The binder covered a largely hydrophobic surface on a glycosyltransferase from the Bacillus cereus group, made up of an exposed β-strand edge, a neighbouring strand and the flanking helices. All structures and binding outcomes described here were computational estimates, and none was measured.

Target sequence, possibly only part of the enzyme: MITISLCMIVKNEEHTLDRCLQSVKGIPDEIIILDTGSIDRTKEIAKKWTNQVYNFKWIHDFSAARNEAFRHATMDYIFWLEMIF

Starting 75-residue minibinder: SNPNSSKVRMELMPKKEVSEAVKKLLEGIGEKLEKGPEALAEFLEEQEKKATSEEERQIIEIYKVLLKLALEFNQ

The predicted pose of the binder on its target:
């Protein structure tokens, strides 16, 4: 049996985040959200799913964001998910 | 990038050493991802029939969910 850390980068996803997390519900053992500067209800929504909601200043470098998520993740696999709209 | 590409980017990455069978599965998934969702879906069905470990079967199921998610957000 494998264990999964879901890692997401989000910004201003108040209309989509809950639906996305519902779609993968039951798969992750751990959820890590990196918020890159939301000004809407995104962080409020994220916090109902996990207490691992971190502010991350976006510097146009997905490697840096992935490294930050890796630092927080404690499970066997990292399930990396980013929403591009 | 291609404006018709996925609006959701996804990847399952091991944090620890994995078996050769799992490595080959993940490599094959990566190859089929480049070819598109239909190719990946077909590959996952084929690999499910051949899987010899629970780890392989769980990875396959996770990617089936990822495909569904990608299709949902690309409509």
């Amino acid at each position: 049996m494998i264990t999964i850390s879901l890692c997401m980068i989000v910004k201003n996803e108040e209309h989509t985040l809950d639906r996305c997390l519902q779609s993968v519900k039951g798969i992750p053992d751990e959820i890590i959200i990196l918020d890159t500067g939301s000004i809407d209800r995104t962080k409020e929504i994220a916090k109902k799913w996990t207490n691992q909601v971190y502010n991350f200043k976006w510097i146009h470098d997905f490697s840096a964001a992935r490294n930050e998520a890796f630092r927080h993740a404690t499970m066997d696999y990292i399930f990396w998910l980013e929403m591009i709209f | 990038s291609n404006p018709n590409s996925s609006k959701v980017r996804m990847e399952l990455m091991p944090k620890k050493e994995v078996s050769e069978a799992v490595k080959k599965l993940l490599e094959g998934i990566g190859e089929k991802l480049e070819k598109g969702p239909e190719a990946l879906a077909e590959f996952l069905e084929e690999q499910e029939k051949k899987a010899t470990s629970e780890e392989e079967r769980q990875i396959i199921e996770i990617y089936k969910v990822l495909l569904k998610l990608a299709l949902e957000f690309n409509q």

The binder's strand paired with target residues Ile78 to Glu82, while its third helix lay across target Ile2, Ile27, Tyr77 and Phe79. Each variant was compared with the parent sequence, the best design so far, and its replacements were carried forward only if it was predicted to bind more tightly.

## Variant 1

Glu55→Ala, Ile59→Val and Glu72→Leu altered the third helix. Glu55 had touched target Ile2 and hydrogen-bonded to Tyr77, Ile59 had rested against the same tyrosine, and Glu72 had no steady partner. The variant was predicted to bind more weakly. Both shortened side chains lost Tyr77, a plausible cause, and Leu72 only grazed the target.

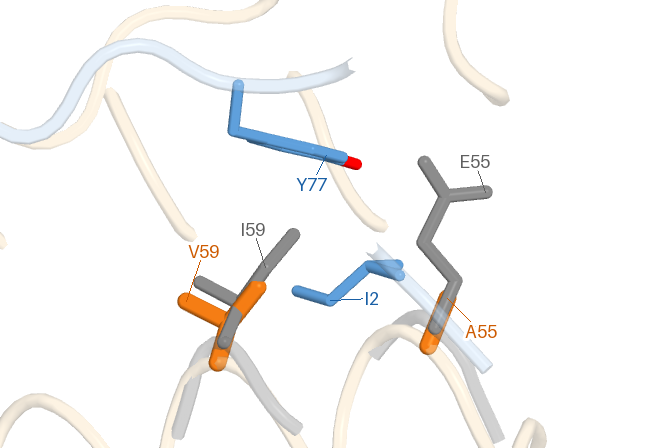
Glu55→Ala and Ile59→Val near target Ile2 and Tyr77, with old side chains gray, new ones orange and target residues blue. Dashes in these pictures mark polar contacts in a single prediction; only those that persist from model to model count as bonds in the text.

## Variant 2

Lys15→Met changed a loop residue that hydrogen-bonded to the backbone of target Phe70 and Ala73, while Phe73→Leu removed a helix ring lying against target Arg19, Cys20 and Phe85. Predicted binding was essentially unchanged. Met15 lost those bonds but packed against target Asp76, Tyr77 and Ile78, perhaps compensating. Leu73 merely brushed Arg19.

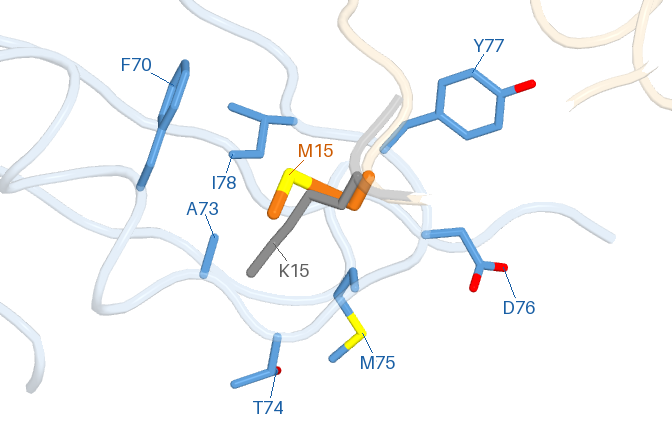
Lys15→Met beside target Phe70 and Ala73 to Ile78.

## Variant 3

Glu11→Gly and Met13→Val in the strand accompanied Tyr63→Asn in the third helix. Glu11 had formed a salt bridge with target Arg66, Met13 had touched Arg66, Phe70, Ile78 and Trp80, and Tyr63 had no lasting contact. This variant was predicted to bind more tightly and became the parent sequence.

The salt bridge disappeared, but backbone pairing survived, and binder Arg9 and Met10 gained packing against target Trp80 and Leu81, respectively. Valine's preference for β-strands may have helped, although no replacement was tested alone.

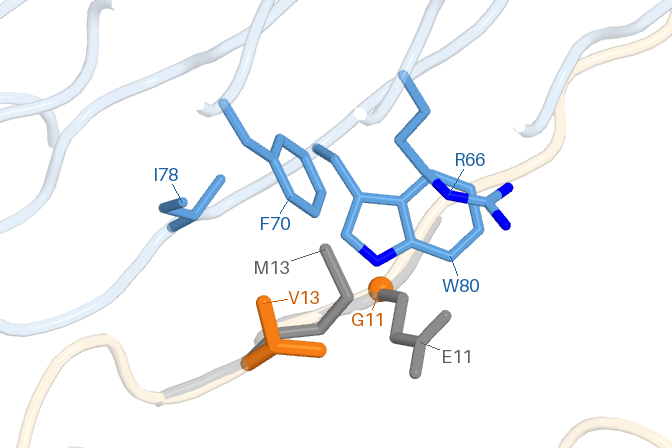
Met13→Val and Glu11→Gly with target Arg66, Phe70, Ile78 and Trp80.

## Variant 4

Leu12→Tyr, Lys16→Arg and Glu72→Arg spanned strand, loop and helix. Leu12 had touched target Tyr77 and Phe79, Lys16 had touched Asp76 and Tyr77, and Glu72 in this parent formed a salt bridge with Arg19. The combination was predicted to bind far more weakly. Tyr12 and Arg16 both lost Tyr77, and Arg72 brought its positive charge close to Arg19. These changes probably outweighed a new bridge from Arg16 to target Asp76.

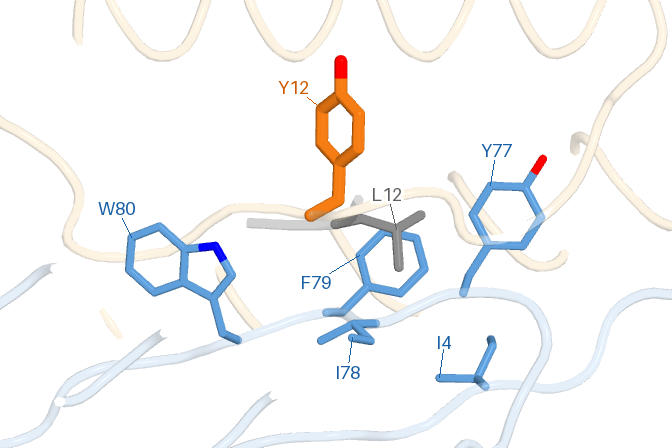
Leu12→Tyr near target Ile4, Tyr77 and Phe79.

## Variant 5

Gly11→Phe, Val13→Tyr and Ile59→Asp came next. Gly11 had paired with the backbone of target Trp80, Val13 had packed against Phe70 and Trp80, and Ile59 against Tyr77. The result was predicted to bind much more weakly. Both new rings found target contacts, but Asp59 scarcely reached Tyr77. A charge beside this hydrophobic patch may have been costly, as may the extra bulk on the strand.

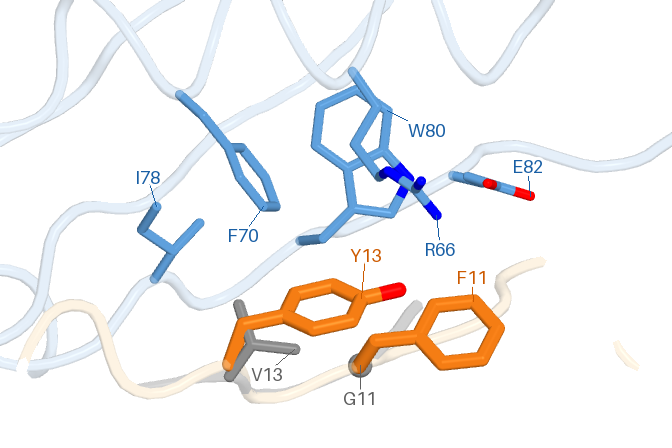
Val13→Tyr and Gly11→Phe near target Arg66, Phe70 and Trp80.

## Variant 6

Ser6→Asp changed a loop residue without a steady partner, alongside Gln58→Glu and Phe73→Val in the helix. Gln58 had contacted target Met1 and Ile2, and Phe73 had covered Arg19 and Cys20. This design was predicted to bind more weakly. Glu58 preserved its contacts, whereas Val73 shifted to target Met83 and binder Glu72 lost its bridge to Arg19. Rearrangement at the helix end was one possible cause.

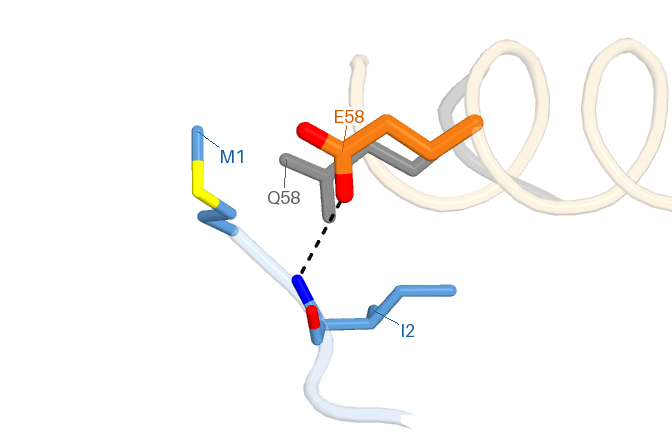
Gln58→Glu beside target Met1 and Ile2.

## Variant 7

Gln58→Glu, at the contact with target Met1 and Ile2, recurred with Lys23→Arg, at a first-helix position with no steady target contact. The variant was predicted to bind about as tightly as its parent. Glu58 again kept the hydrogen bond to Ile2's backbone, suggesting that the previous loss involved the other two replacements.

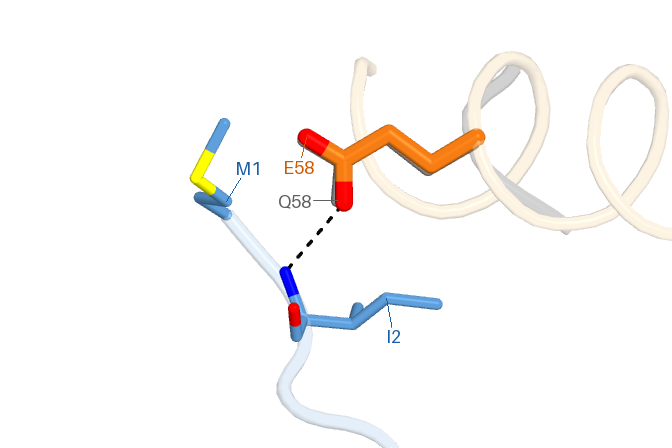
Gln58→Glu with target Met1 and Ile2.

## Variant 8

Met10→Lys changed a strand residue resting on target Leu81. Lys15→Ile replaced a side chain that touched target Ala73 and Ile78 and hydrogen-bonded to Ala73's backbone. With both, the binder was predicted to bind far more weakly. Lys10 still reached Leu81, but Ile15 lost Ala73. Since methionine had been tolerated at position 15 without that bond, isoleucine's branching or the charge beside Leu81 seemed likelier explanations.

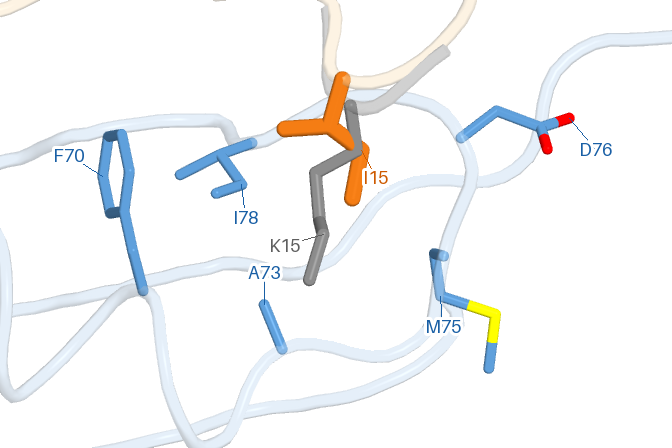
Lys15→Ile near target Ala73, Asp76 and Ile78.

## Variant 9

Arg9→Asn in the strand joined Val65→Tyr and Leu69→Phe in the helix. Arg9 had touched target Trp80 and Ile84 and formed a salt bridge with Glu82, while Val65 had touched Ile27 and Leu69 had touched Val24. The variant was predicted to bind more weakly. Both rings added contacts, but the salt bridges from binder positions 9 and 72 vanished, possibly outweighing them.

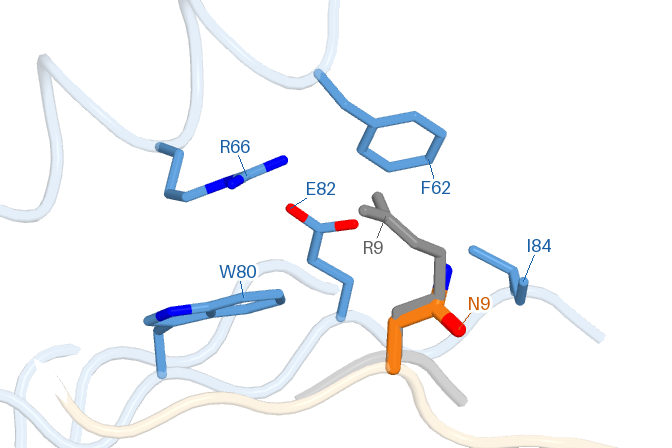
Arg9→Asn near target Arg66, Trp80, Glu82 and Ile84.

## Variant 10

Ile62→Met, Glu72→Gln and Phe73→Trp all lay in the third helix. Ile62 had packed against target Ile2 and Ile4, Glu72 had paired with Arg19, and Phe73 had touched Arg19 and Cys20. Together they gave a design predicted to bind more weakly. Met62 reached target Ile27 and Phe79, and Trp73 reached Glu13 and Met83, but neutral Gln72 could not keep the salt bridge, which may have contributed.

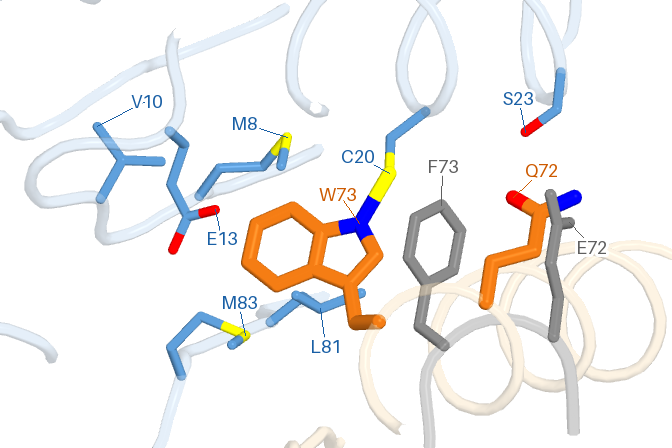
Phe73→Trp and Glu72→Gln near target Glu13, Cys20 and Met83.

## Variant 11

Glu55→Pro, Ile62→Met and Leu66→Ser affected helix contacts with target Ile2 and Tyr77, Ile2 and Ile4, and Phe79, respectively. This variant was predicted to bind much more weakly. Pro55 lost the hydrogen bond to Tyr77. Ser66 still touched Phe79, but a small polar group probably suited that nonpolar surface poorly.

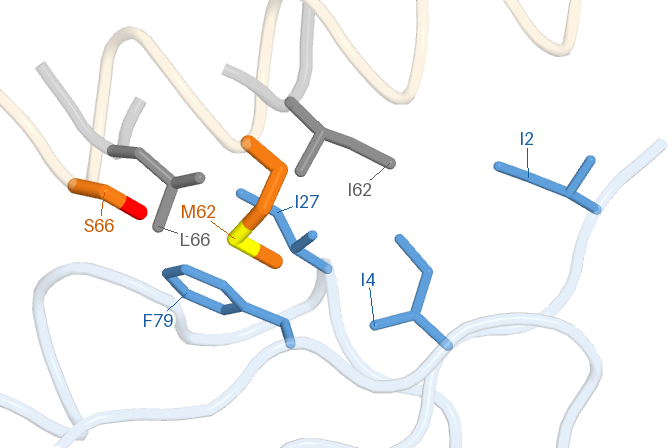
Ile62→Met and Leu66→Ser with target Ile2, Ile4, Ile27 and Phe79.

## Variant 12

Gly11→Ser, Glu55→Met and Phe73→Leu were combined. Gly11 had paired with target Trp80, Glu55 had engaged Ile2 and Tyr77, and Phe73 had covered Arg19 and Cys20. The design was predicted to bind far more weakly. Ser11 kept the backbone bond, but Met55 lost Tyr77 and Leu73 made only glancing contacts. Every replacement of Glu55 had lost that tyrosine in a variant that fared worse, suggesting the contact mattered.

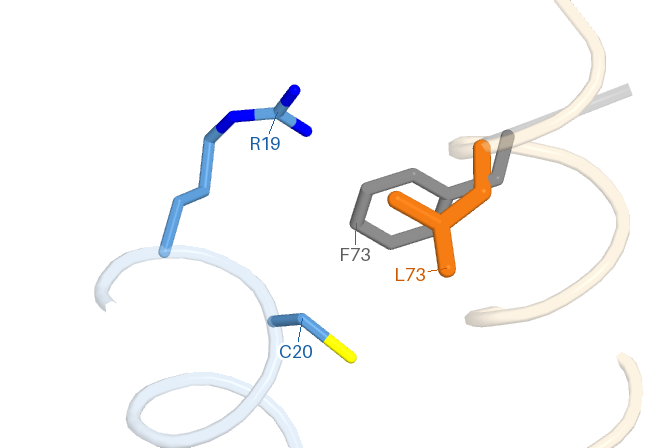
Phe73→Leu beside target Arg19 and Cys20.

## Variant 13

Met10→Phe, Lys15→Met and Gln58→Tyr replaced the respective partners of target Leu81, of Ala73 and Ile78, and of Met1 and Ile2. Predicted binding stayed about the same. Phe10 only skimmed the target, Met15 packed against Asp76 and Ile78, and Tyr58 lay on Ile2 and Ile4. New packing may have offset the hydrogen bonds lost at positions 15 and 58.

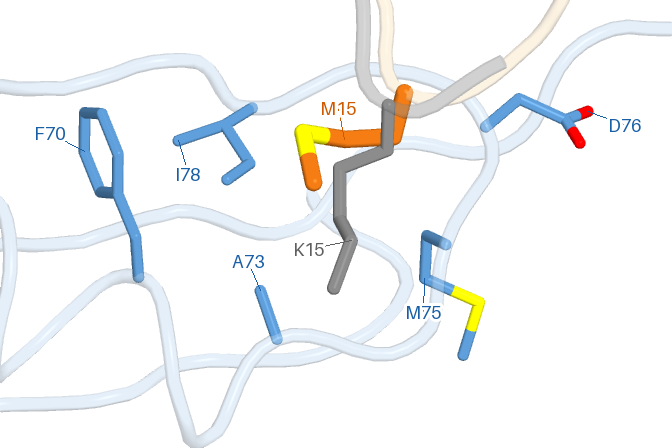
Lys15→Met near target Ala73, Asp76 and Ile78.

## Variant 14

Val13→Asn was combined with Leu69→Phe and Phe73→Leu. Val13 had touched target Phe70 and Trp80, Leu69 had touched Val24, and Phe73 had touched Arg19 and Cys20. The variant was predicted to bind more weakly. Asn13 exchanged nonpolar packing for a hydrogen bond to Trp80, perhaps a poor trade beside aromatic rings. Phe69 gained contacts, but Leu73 nearly lost touch and binder Glu72 lost its salt bridge.

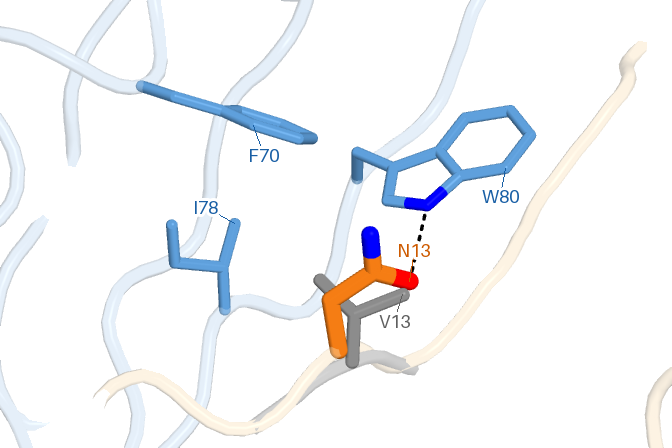
Val13→Asn with target Phe70, Ile78 and Trp80.

## Variant 15

Lys7→Arg and Lys15→Arg flanked the strand, and Leu66→Phe lay in the helix. Lys7 had paired with the backbone of target Ile84, Lys15 had engaged Ala73, Asp76 and Ile78, and Leu66 had touched only Phe79. Predicted to bind more tightly, this variant became the parent sequence.

Arg7 added packing against target Phe85. Arg15 hydrogen-bonded to the backbone of target Ala73, Thr74 and Met75, an arrangement suited to arginine's several donor groups. Phe66 spread across target Leu6, Val24, Phe79 and Leu81, apparently filling a hydrophobic hollow between sheet and helix. Any of the three could have contributed.

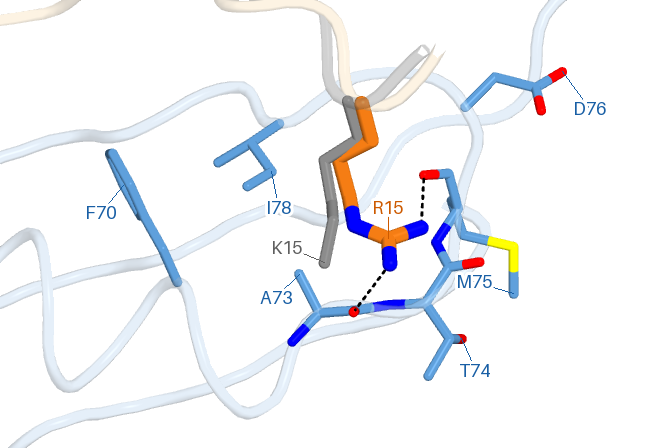
Lys15→Arg beside target Ala73, Thr74, Met75 and Asp76.

## Variant 16

Pro3→Ser, in a loop position without steady contact, accompanied the reversions Val13→Met and Phe66→Leu. Val13 had touched target Phe70 and Ile78, and Phe66 had occupied the hollow. The result was predicted to bind more weakly. Met13 stopped packing against Ile78 and Leu66 reached only Phe79, so reduced hydrophobic burial was a likely cause.

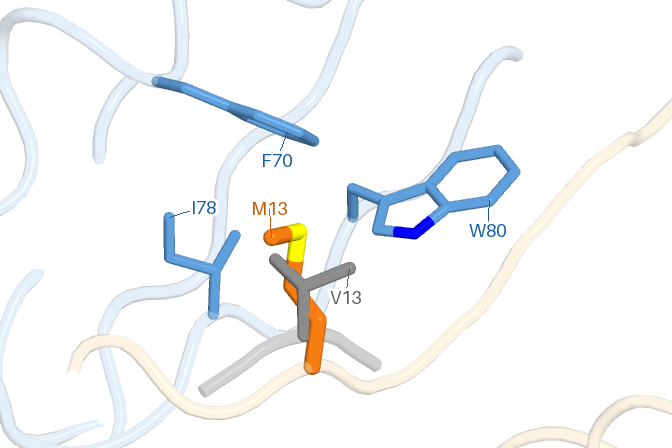
Val13→Met near target Phe70, Ile78 and Trp80.

## Variant 17

Gly11→Ser changed the backbone partner of target Trp80, and Phe66→Met changed the residue spanning Leu6, Val24, Phe79 and Leu81. This design was predicted to bind more weakly. Ser11 kept its pairing, but Met66 retained only Phe79, and binder Arg7 lost its backbone bond. A flexible chain seemed a poor substitute for the ring, though serine may have shared responsibility.

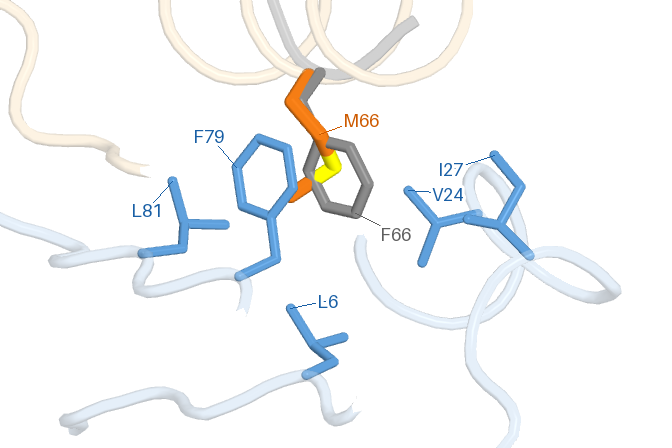
Phe66→Met among target Leu6, Val24, Phe79 and Leu81.

## Variant 18

Leu12→Met was paired with Phe73→Val. Leu12 had rested on target Tyr77 and Phe79, and Phe73 on Arg19, Cys20 and Met83. The variant was predicted to bind more tightly, and both replacements entered the parent sequence.

Met12 kept the same partners, Val73 moved to target Thr16, and binder Val22 gained contact with Tyr77. These contacts did not clearly explain the gain. Because Val73 had also appeared in the less favorable variant 6, its effect may have depended on the surrounding sequence.

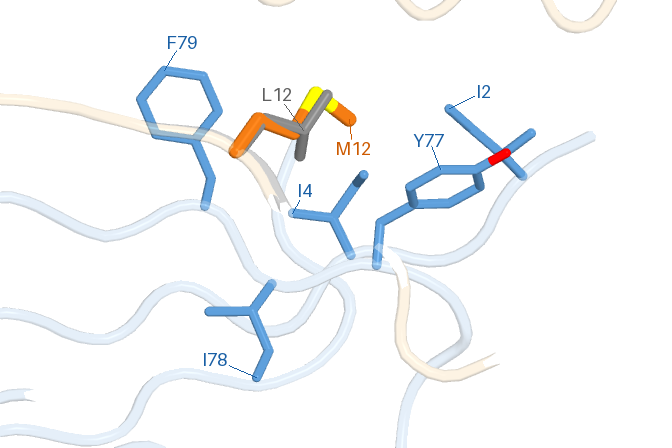
Leu12→Met near target Ile4, Tyr77 and Phe79.

## Variant 19

Ser1→Gln, Arg7→Phe and Phe66→Val were introduced together. Ser1 had no steady partner, Arg7 had touched target Phe85, and Phe66 had filled the hollow. The binder was then predicted to bind more weakly. Phe7 only grazed Glu82 and Phe85, while Val66, like leucine and methionine before it, reached Phe79 alone and probably left the hollow underfilled.

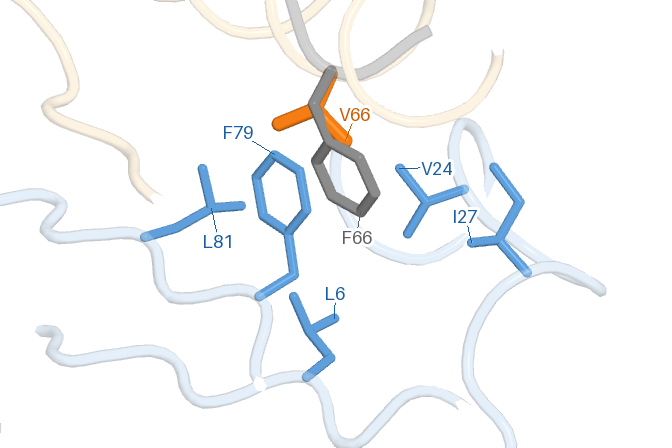
Phe66→Val among target Leu6, Val24, Phe79 and Leu81.

## The resulting design

Variant 18 was the best overall, predicted to bind far more tightly than the starting design through a confidently modelled interface. It carried Lys7→Arg, Glu11→Gly, Leu12→Met, Met13→Val, Lys15→Arg, Tyr63→Asn, Leu66→Phe and Phe73→Val.

Final sequence: SNPNSSRVRMGMVPRKEVSEAVKKLLEGIGEKLEKGPEALAEFLEEQEKKATSEEERQIIEINKVFLKLALEVNQ

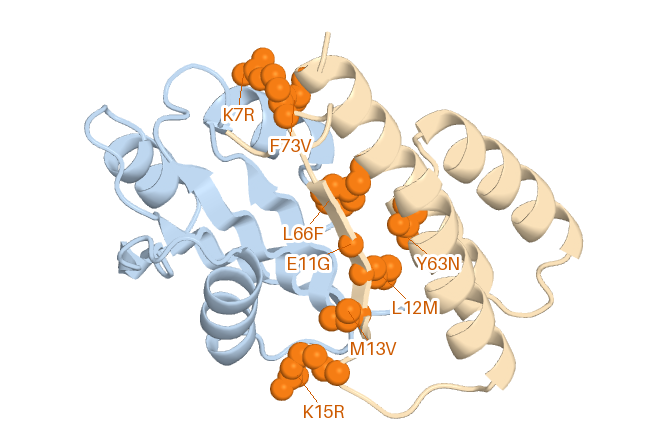
The final complex, with the target pale blue, the binder pale orange and side chains that differ from the start as orange spheres.

Because replacements always came in groups, individual preferences remained inferences. The predictions favored a binder strand whose backbone at positions 9, 11 and 13 paired with target Glu82, Trp80 and Ile78. That strand did best with Arg9 for a salt bridge, glycine at 11 and nonpolar side chains at 10, 12 and 13, followed by Arg15 reaching the backbone of the target loop.

Along the binder's third helix, the predictions favored Glu55 and Ile59 against target Tyr77, aliphatic residues at 62, 65 and 69, and phenylalanine at 66 across target Leu6, Val24, Phe79 and Leu81. Binder position 58 was tolerant, and position 73 gave mixed results. The predictions argued against charges at hydrophobic positions 10 and 59, a positive residue facing target Arg19, tyrosine at 12 or 13, and smaller side chains at 66. They also disfavored variants that gained aromatic contacts while giving up existing salt bridges.